Student: A phenylalanine on a helix, with acidic residues nearby, marks this site on a nucleotidyltransferase family protein from Caulobacter.

The target sequence is: MTLDEALTKLRAAKPLLDRYGVARVGVFGSTARGEAGPDSDVDVLVEFAPEKHPGLDFFRLQDDLANVLASEIDLVTPDGLHRLVRDRVLREVAYA

The starting minibinder, of 86 residues, is: SRMTIKRNVDLLKGELAELKQLIKGIKDQGFKKEVKALYRKYKRKYRTLKNALPNVPPANLALILKIVRKVRRIVNILKGVVRAHQ

Here is the predicted structure of the unmutated complex.
Amino acid sequence: MTLDEALTKLRAAKPLLDRYGVARVGVFGSTARGEAGPDSDVDVLVEFAPEKHPGLDFFRLQDDLANVLASEIDLVTPDGLHRLVRDRVLREVAYA
Amino acid sequence: SRMTIKRNVDLLKGELAELKQLIKGIKDQGFKKEVKALYRKYKRKYRTLKNALPNVPPANLALILKIVRKVRRIVNILKGVVRAHQ
Repeated sequence: MTLDEALTKLRAAKPLLDRYGVARVGVFGSTARGEAGPDSDVDVLVEFAPEKHPGLDFFRLQDDLANVLASEIDLVTPDGLHRLVRDRVLREVAYA
Repeated sequence: SRMTIKRNVDLLKGELAELKQLIKGIKDQGFKKEVKALYRKYKRKYRTLKNALPNVPPANLALILKIVRKVRRIVNILKGVVRAHQ
């Protein structure tokens, strides 16, 4: 899956993302760098609204976005990024 | 390396066992049912990875390690969600 395909599908999924309280969504990793193979997961960064506590909604959103993209995804929040890689990811992420 | 993947698969086994114990303490039956479904999903992925590992071609080892690390991260997020619920 190309970066442009992923971003187009995520933009179209805005009503779904709004229901989950997602403020921003982006793609990073091999898909964003144009290095994804046919079996690669799509790395997706989500930022929830500041007072949201997603709980199990994290897993429901992961399943829903995998259906949206018709692909396995790796769903991550900014706080879930390892400190040593966070700045690199935030520089490379392409927001929908 | 294959040994690094084996270590990660063994760690995942332990992390799933810990999650199973946490599930026993869940009082809310709706929440418990949902967590159990997620537990079964990731336990199945663990079994698939464990059983496939001896036969993974060397060219695919890096991809398999990435997958095991992803599953471990997800299982540990679920453990955190369950702990916060209690």

How do they meet?

Tutor: Every structure and outcome here is a computed prediction, not a measurement. That phenylalanine is target F59, and binder helices 2 and 3 lie against it and nearby L56. Charged binder residues pair with the target's D41, R60, D63, E72 and D74.

Student: In binder helix 3, R73 forms a salt bridge with target D74 and touches V76. What does R to P at position 73 do?

Tutor: It is predicted to be deleterious, and the mutant cannot be placed reliably on the target. Proline removes the charge and lacks the backbone NH that a helix uses, so either effect could be responsible.

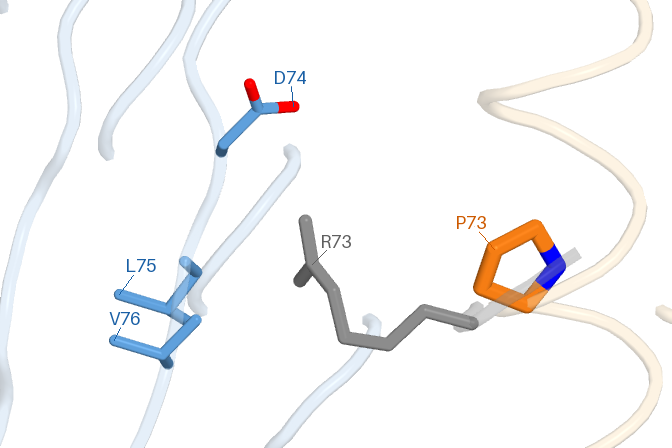
R to P at position 73 near target D74, L75 and V76, with the old side chain gray, the new one orange and target residues blue. Here and below, any dashes link polar atoms that lie close in one sampled model; the text goes by what most predictions agree on, which may be fewer bonds.

Student: Binder E34, in helix 2, touches target L56 and pairs with R60, while binder V81, in helix 3, meets target G55 and L56. What about E to F at position 34 with V to H at position 81?

Tutor: The pair is expected to hurt. No dependable complex emerges. The lost charge or the added bulk may matter, but the two replacements cannot be separated.

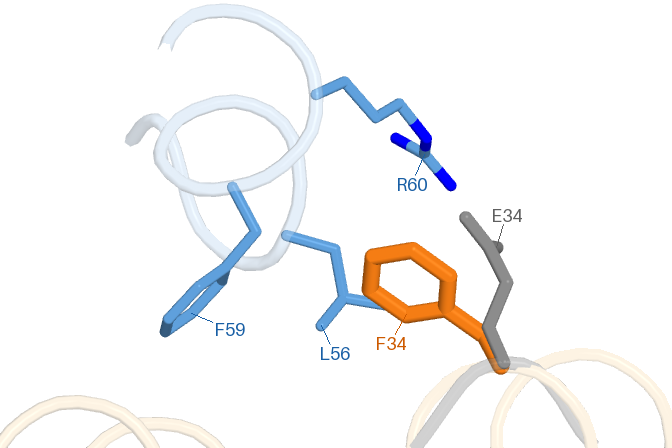
E to F at position 34, laid onto the earlier design's pose, with target L56, F59 and R60.

Student: Binder K70, in helix 3, bridges to target D41 and E72, hydrogen-bonds to the I73 backbone and rests against D74. And K to A at position 70?

Tutor: That is predicted to be harmful, so the start remains the working design. The binder's placement becomes uncertain, plausibly because alanine's side chain can make none of those polar interactions.

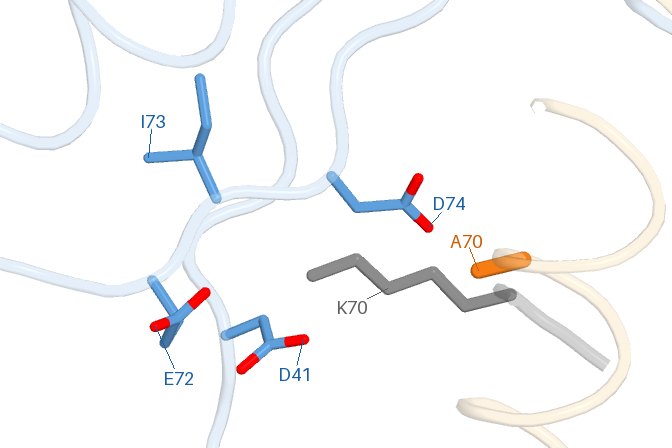
K to A at position 70, with target D41, E72, I73 and D74.

Student: Binder I74, a turn further along, lies against target F59. How does I to N at position 74 fare?

Tutor: It is predicted to be strongly beneficial, and this mutant becomes the working design. N74 still touches F59, and binder Y42 now reaches that residue too. Perhaps a polar side chain without isoleucine's branch near the backbone lets both helices settle around the ring.

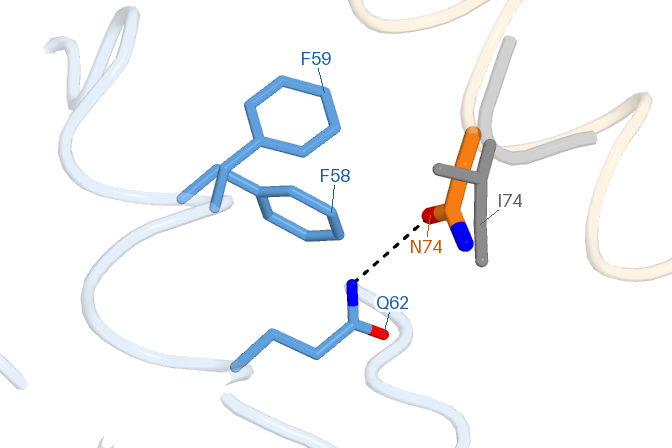
I to N at position 74, with target F58, F59 and Q62.

Student: In helix 2, binder K41 pairs with target D63. What follows from K to Y at position 41?

Tutor: Expect it to hurt badly. The tyrosine finds no lasting partner on the target, which suggests that the salt bridge is valuable and an uncharged ring cannot stand in for it.

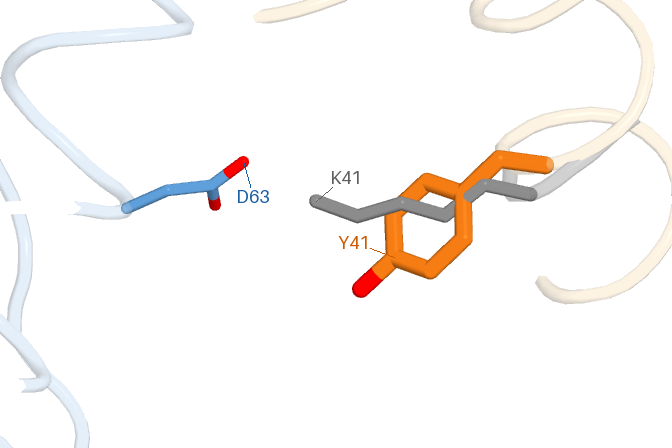
K to Y at position 41, beside target D63.

Student: Binder N74 contacts target F59. What about N to W at position 74?

Tutor: This replacement is predicted to be deleterious. Tryptophan leans on target Q62 and hydrogen-bonds to it, while binder K70 loses its links to target E72 and the I73 backbone. The large ring probably shifts the neighbouring interface, costing more than its new bond returns.

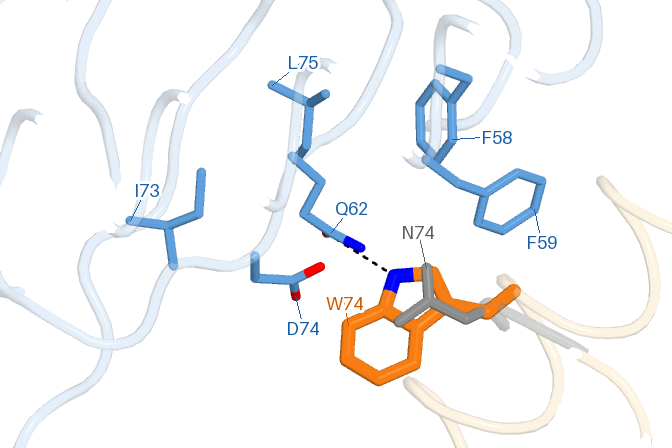
N to W at position 74, with target F58, F59, Q62, I73, D74 and L75.

Student: Binder F31 and E34 both touch target L56 from helix 2, and E34 also pairs with R60. Suppose we have F to W at position 31 and E to L at position 34?

Tutor: Together they are predicted to be very harmful. The mutant has no trustworthy docked arrangement. Crowding at L56 and loss of the R60 pairing are both possible causes.

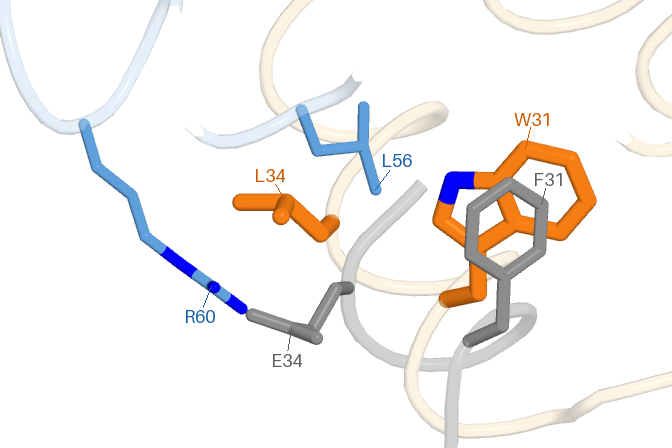
F to W at position 31 and E to L at position 34, with target L56 and R60.

Student: Binder L78, in helix 3, sits against target F59. What does L to F at position 78 give?

Tutor: A mutant predicted to be strongly deleterious. F78 still touches F59, so the contacts alone do not explain it. A rigid ring may fit this space less well than leucine.

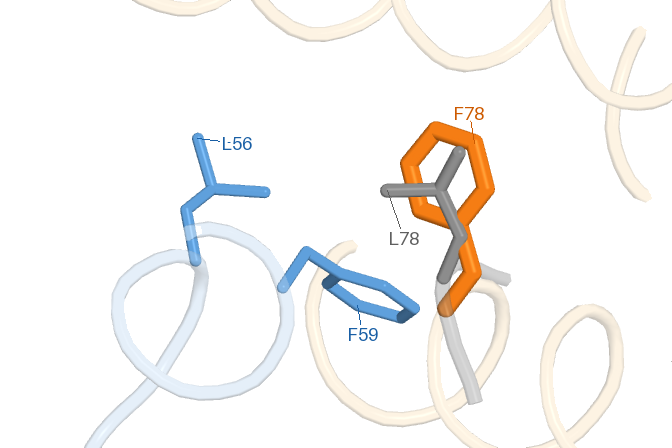
L to F at position 78, with target L56 and F59.

Student: Binder I5, in helix 1, has no consistent contact with the target. And I to V at position 5?

Tutor: It is predicted to be neutral, and I5 stays. Valine does not engage the target either, which probably explains why so small a trim makes little difference.

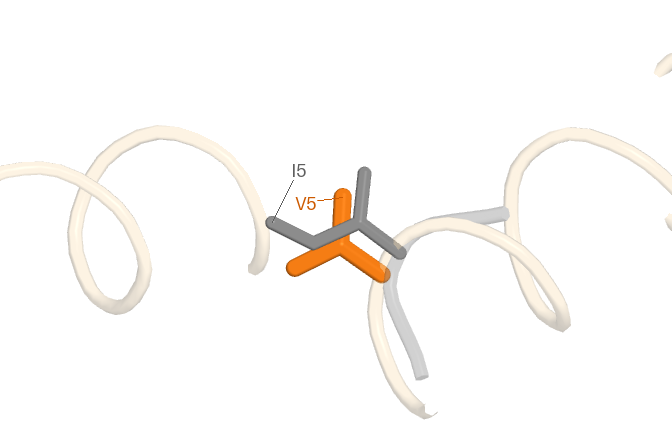
I to V at position 5, with no target residue close enough to draw.

Student: Returning to binder N74 and its contact with target F59, what about N to Q at position 74?

Tutor: That is expected to hurt. Glutamine hydrogen-bonds to target Q62 but gives up F59, as tryptophan does. The amide is the same as asparagine's, so side-chain length seems to matter here.

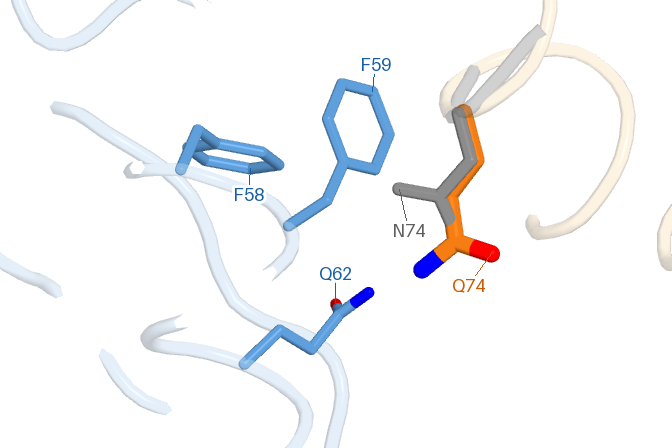
N to Q at position 74, with target F58, F59 and Q62.

Student: In helix 3, binder I77 touches target F58 and F59, and binder V81 covers G55 and L56. How about I to V at position 77 with V to E at position 81?

Tutor: The combination is predicted to be very harmful. V77 keeps both phenylalanines, whereas E81 keeps G55 and loses L56. A carboxylate probably suits that nonpolar patch poorly, though the shorter residue at 77 may contribute.

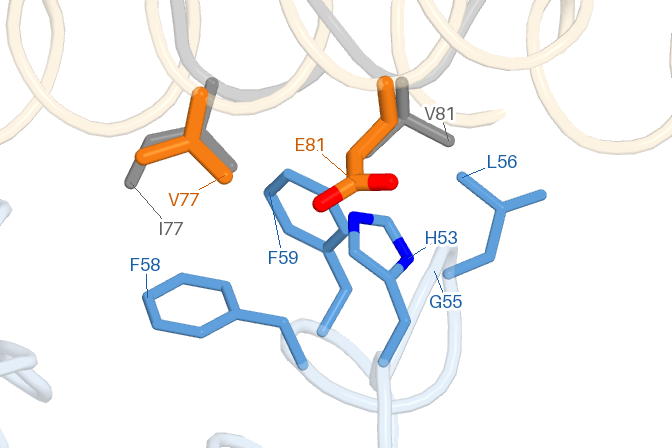
I to V at position 77 and V to E at position 81, with target H53, G55, L56, F58 and F59.

Student: Take I to V at position 5 with K to A at position 70. Binder I5 has no regular target partner, while K70 engages target D41, E72, I73 and D74.

Tutor: This mutant is predicted to be harmless, though it is not carried forward. V5 stays out of the interface, and A70 only grazes target D74. The same alanine is expected to hurt the starting design, so the interface with binder N74 may depend less on this lysine.

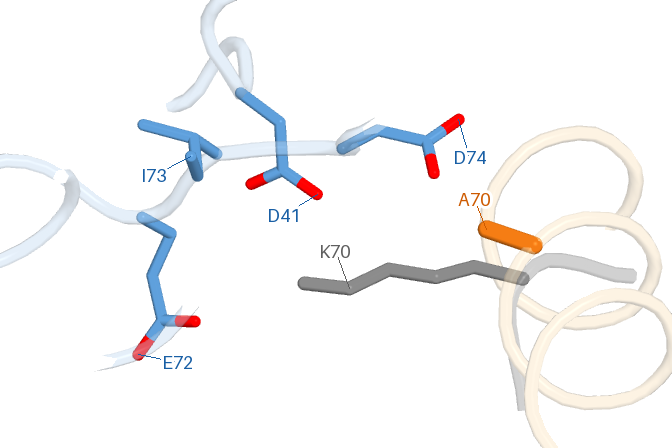
K to A at position 70, beside target D41, E72, I73 and D74.

Student: With binder K70 facing those acids and N74 on target F59, what of K to D at position 70 plus N to L at position 74?

Tutor: They are expected to hurt greatly. D70 puts a negative charge near target D74, and L74 touches target F58 and F59. Binder K66 gains a salt bridge to D74, and binder R73 a hydrogen bond to the target's L75 backbone. Repulsion, loss of the asparagine or both presumably outweigh those gains.

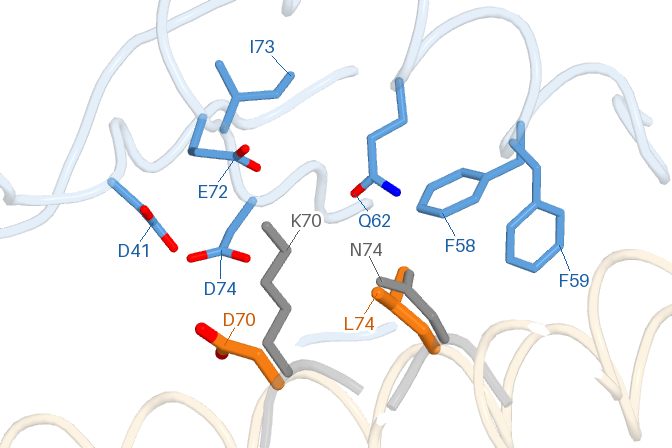
K to D at position 70 and N to L at position 74, with target D41, F58, F59, Q62, E72, I73 and D74.

Student: Binder R69 makes no stable target contact, unlike K70 in the acidic cluster. What about R to K at position 69 with K to A at position 70?

Tutor: The predicted effect is neutral, and the working design stands. K69 remains unengaged, A70 just brushes target D74, and binder R73 picks up contact with target V76. Again, losing the charge at 70 looks tolerable in this background.

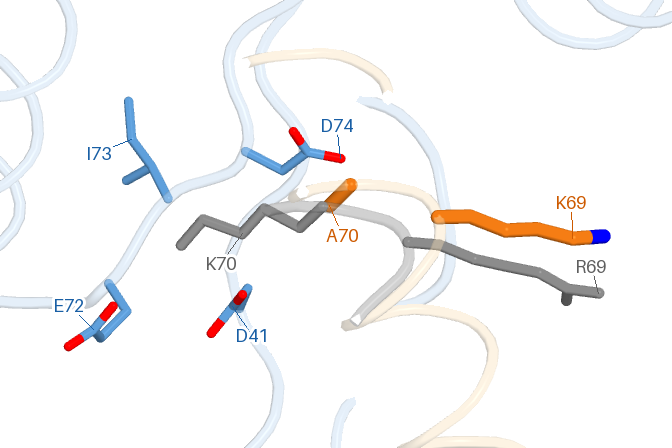
R to K at position 69 and K to A at position 70, with target D41, E72, I73 and D74.

Student: Binder E34 meets target L56 and R60, and binder L78 meets F59. What happens with E to D at position 34 and L to F at position 78?

Tutor: The pair is predicted to be strongly deleterious. D34 keeps the R60 salt bridge but loses L56, while F78 touches both L56 and F59. Phenylalanine at 78 carries a large predicted penalty alone, so this says little about aspartate.

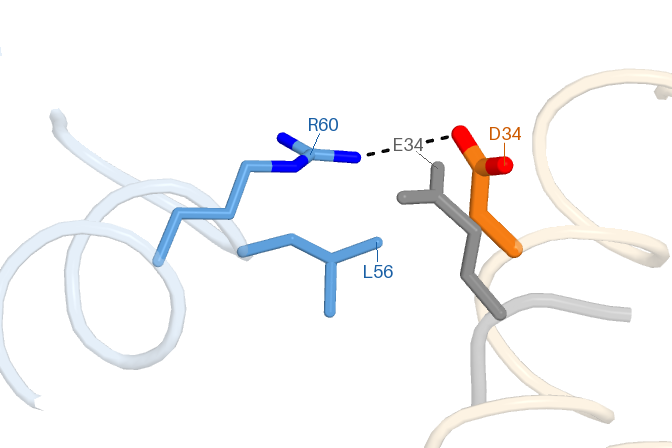
E to D at position 34, with target L56 and R60.

Student: And E to K at position 34 alone, replacing that same partner of target L56 and R60?

Tutor: It is predicted to be very harmful. Lysine still touches L56 but brings a positive charge close to R60. Since the packing survives, turning attraction into repulsion is the likely cause.

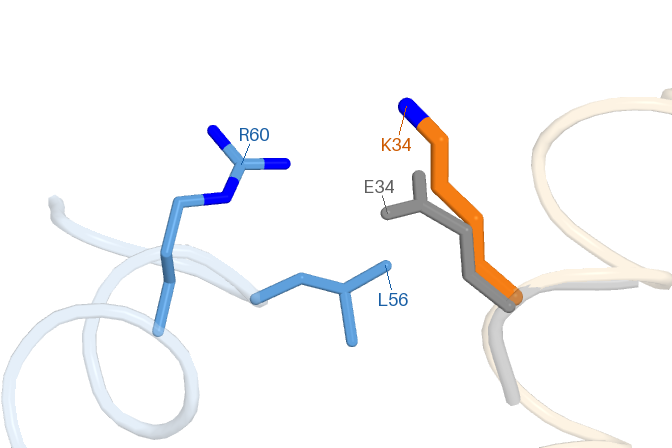
E to K at position 34, with target L56 and R60.

Student: Binder T4, in helix 1, lacks a lasting target contact, and K70 holds the target's acids and I73 backbone. What about T to E at position 4 with K to R at position 70?

Tutor: These are expected to hurt. E4 gains no target partner. R70 keeps the D41 and E72 bridges and the D74 contact, but lacks the backbone hydrogen bond. Arginine's broader tip may fit awkwardly, since alanine lacks that bond too and is tolerated in this design. An effect of E4 cannot be excluded.

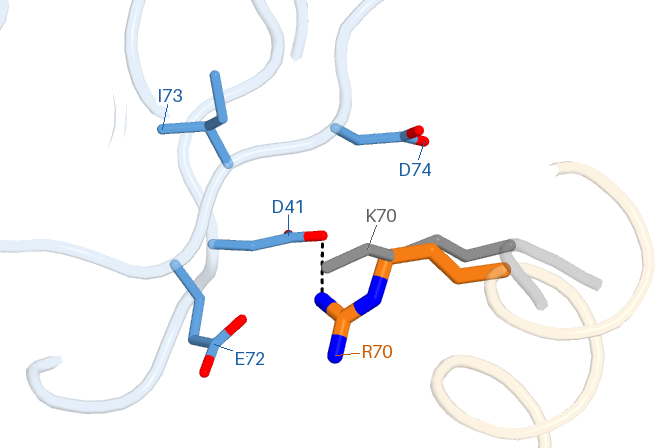
K to R at position 70, with target D41, E72, I73 and D74.

Student: Neither N60 nor I67, in binder helix 3, touches the target consistently. How do N to K at position 60 and I to K at position 67 fare?

Tutor: They are predicted to be helpful, and both enter the working design. K60 pairs with target D39, while K67 pairs with D41 and hydrogen-bonds to the D39 backbone. Binder L63 also comes against D39. The lysines appear to extend the interface along an acidic loop, though neither can be credited alone.

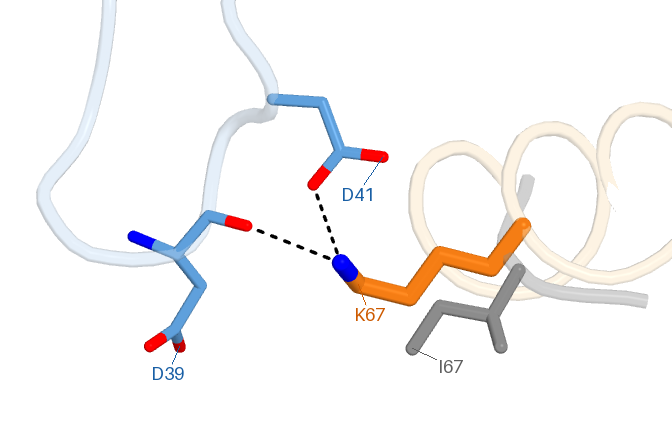
I to K at position 67, with target D39 and D41.

Student: Binder L78 still rests on target F59. What does L to A at position 78 do?

Tutor: It is predicted to be neutral, so leucine is retained. Even alanine touches F59. Set beside the phenylalanine result, this suggests that the position tolerates shrinking much better than growing.

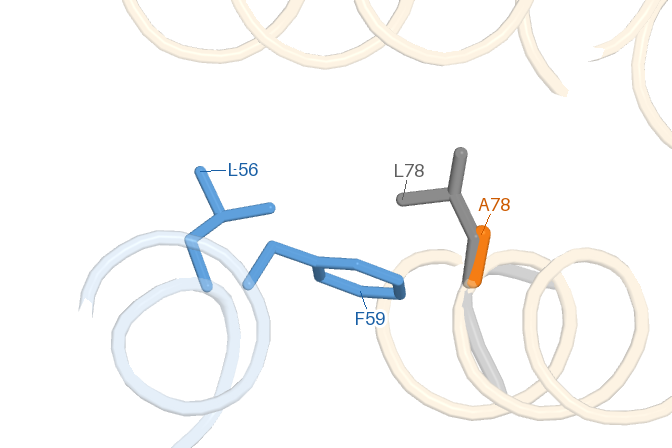
L to A at position 78, with target L56 and F59.

Student: Which design comes out best overall?

Tutor: The one with N to K at position 60, I to K at position 67 and I to N at position 74. Together these are expected to help greatly relative to the start. Its interface is confidently predicted, and also shows binder N74 hydrogen-bonding to target Q62 and binder K66 pairing with target D43.

Its sequence is: SRMTIKRNVDLLKGELAELKQLIKGIKDQGFKKEVKALYRKYKRKYRTLKNALPNVPPAKLALILKKVRKVRRNVNILKGVVRAHQ

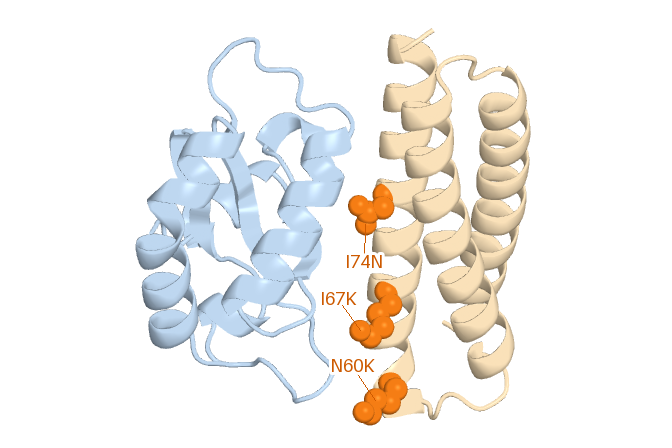
The whole final complex, with the target pale blue, the binder pale orange and side chains that differ from the start as orange spheres.

Student: So what does this target want from a binder?

Tutor: The predictions favor a close, uncrowded fit around target L56, F58 and F59, supplied by binder F31, L38, Y42, I77, L78 and V81. They prefer compact, polar asparagine at 74 over isoleucine, glutamine or tryptophan, and leucine or alanine at 78 over phenylalanine.

Around that patch they favor complementary charges: glutamate at 34 for target R60, lysine at 41 for D63, arginine at 73 for D74, and lysines at 60 and 67, taken together, for D39 and D41. Lysine suits 70, though alanine is tolerated alongside N74. They argue against proline at 73, tyrosine at 41 and lysine at 34 and, less certainly because other replacements accompany them, against acids at 70 and 81.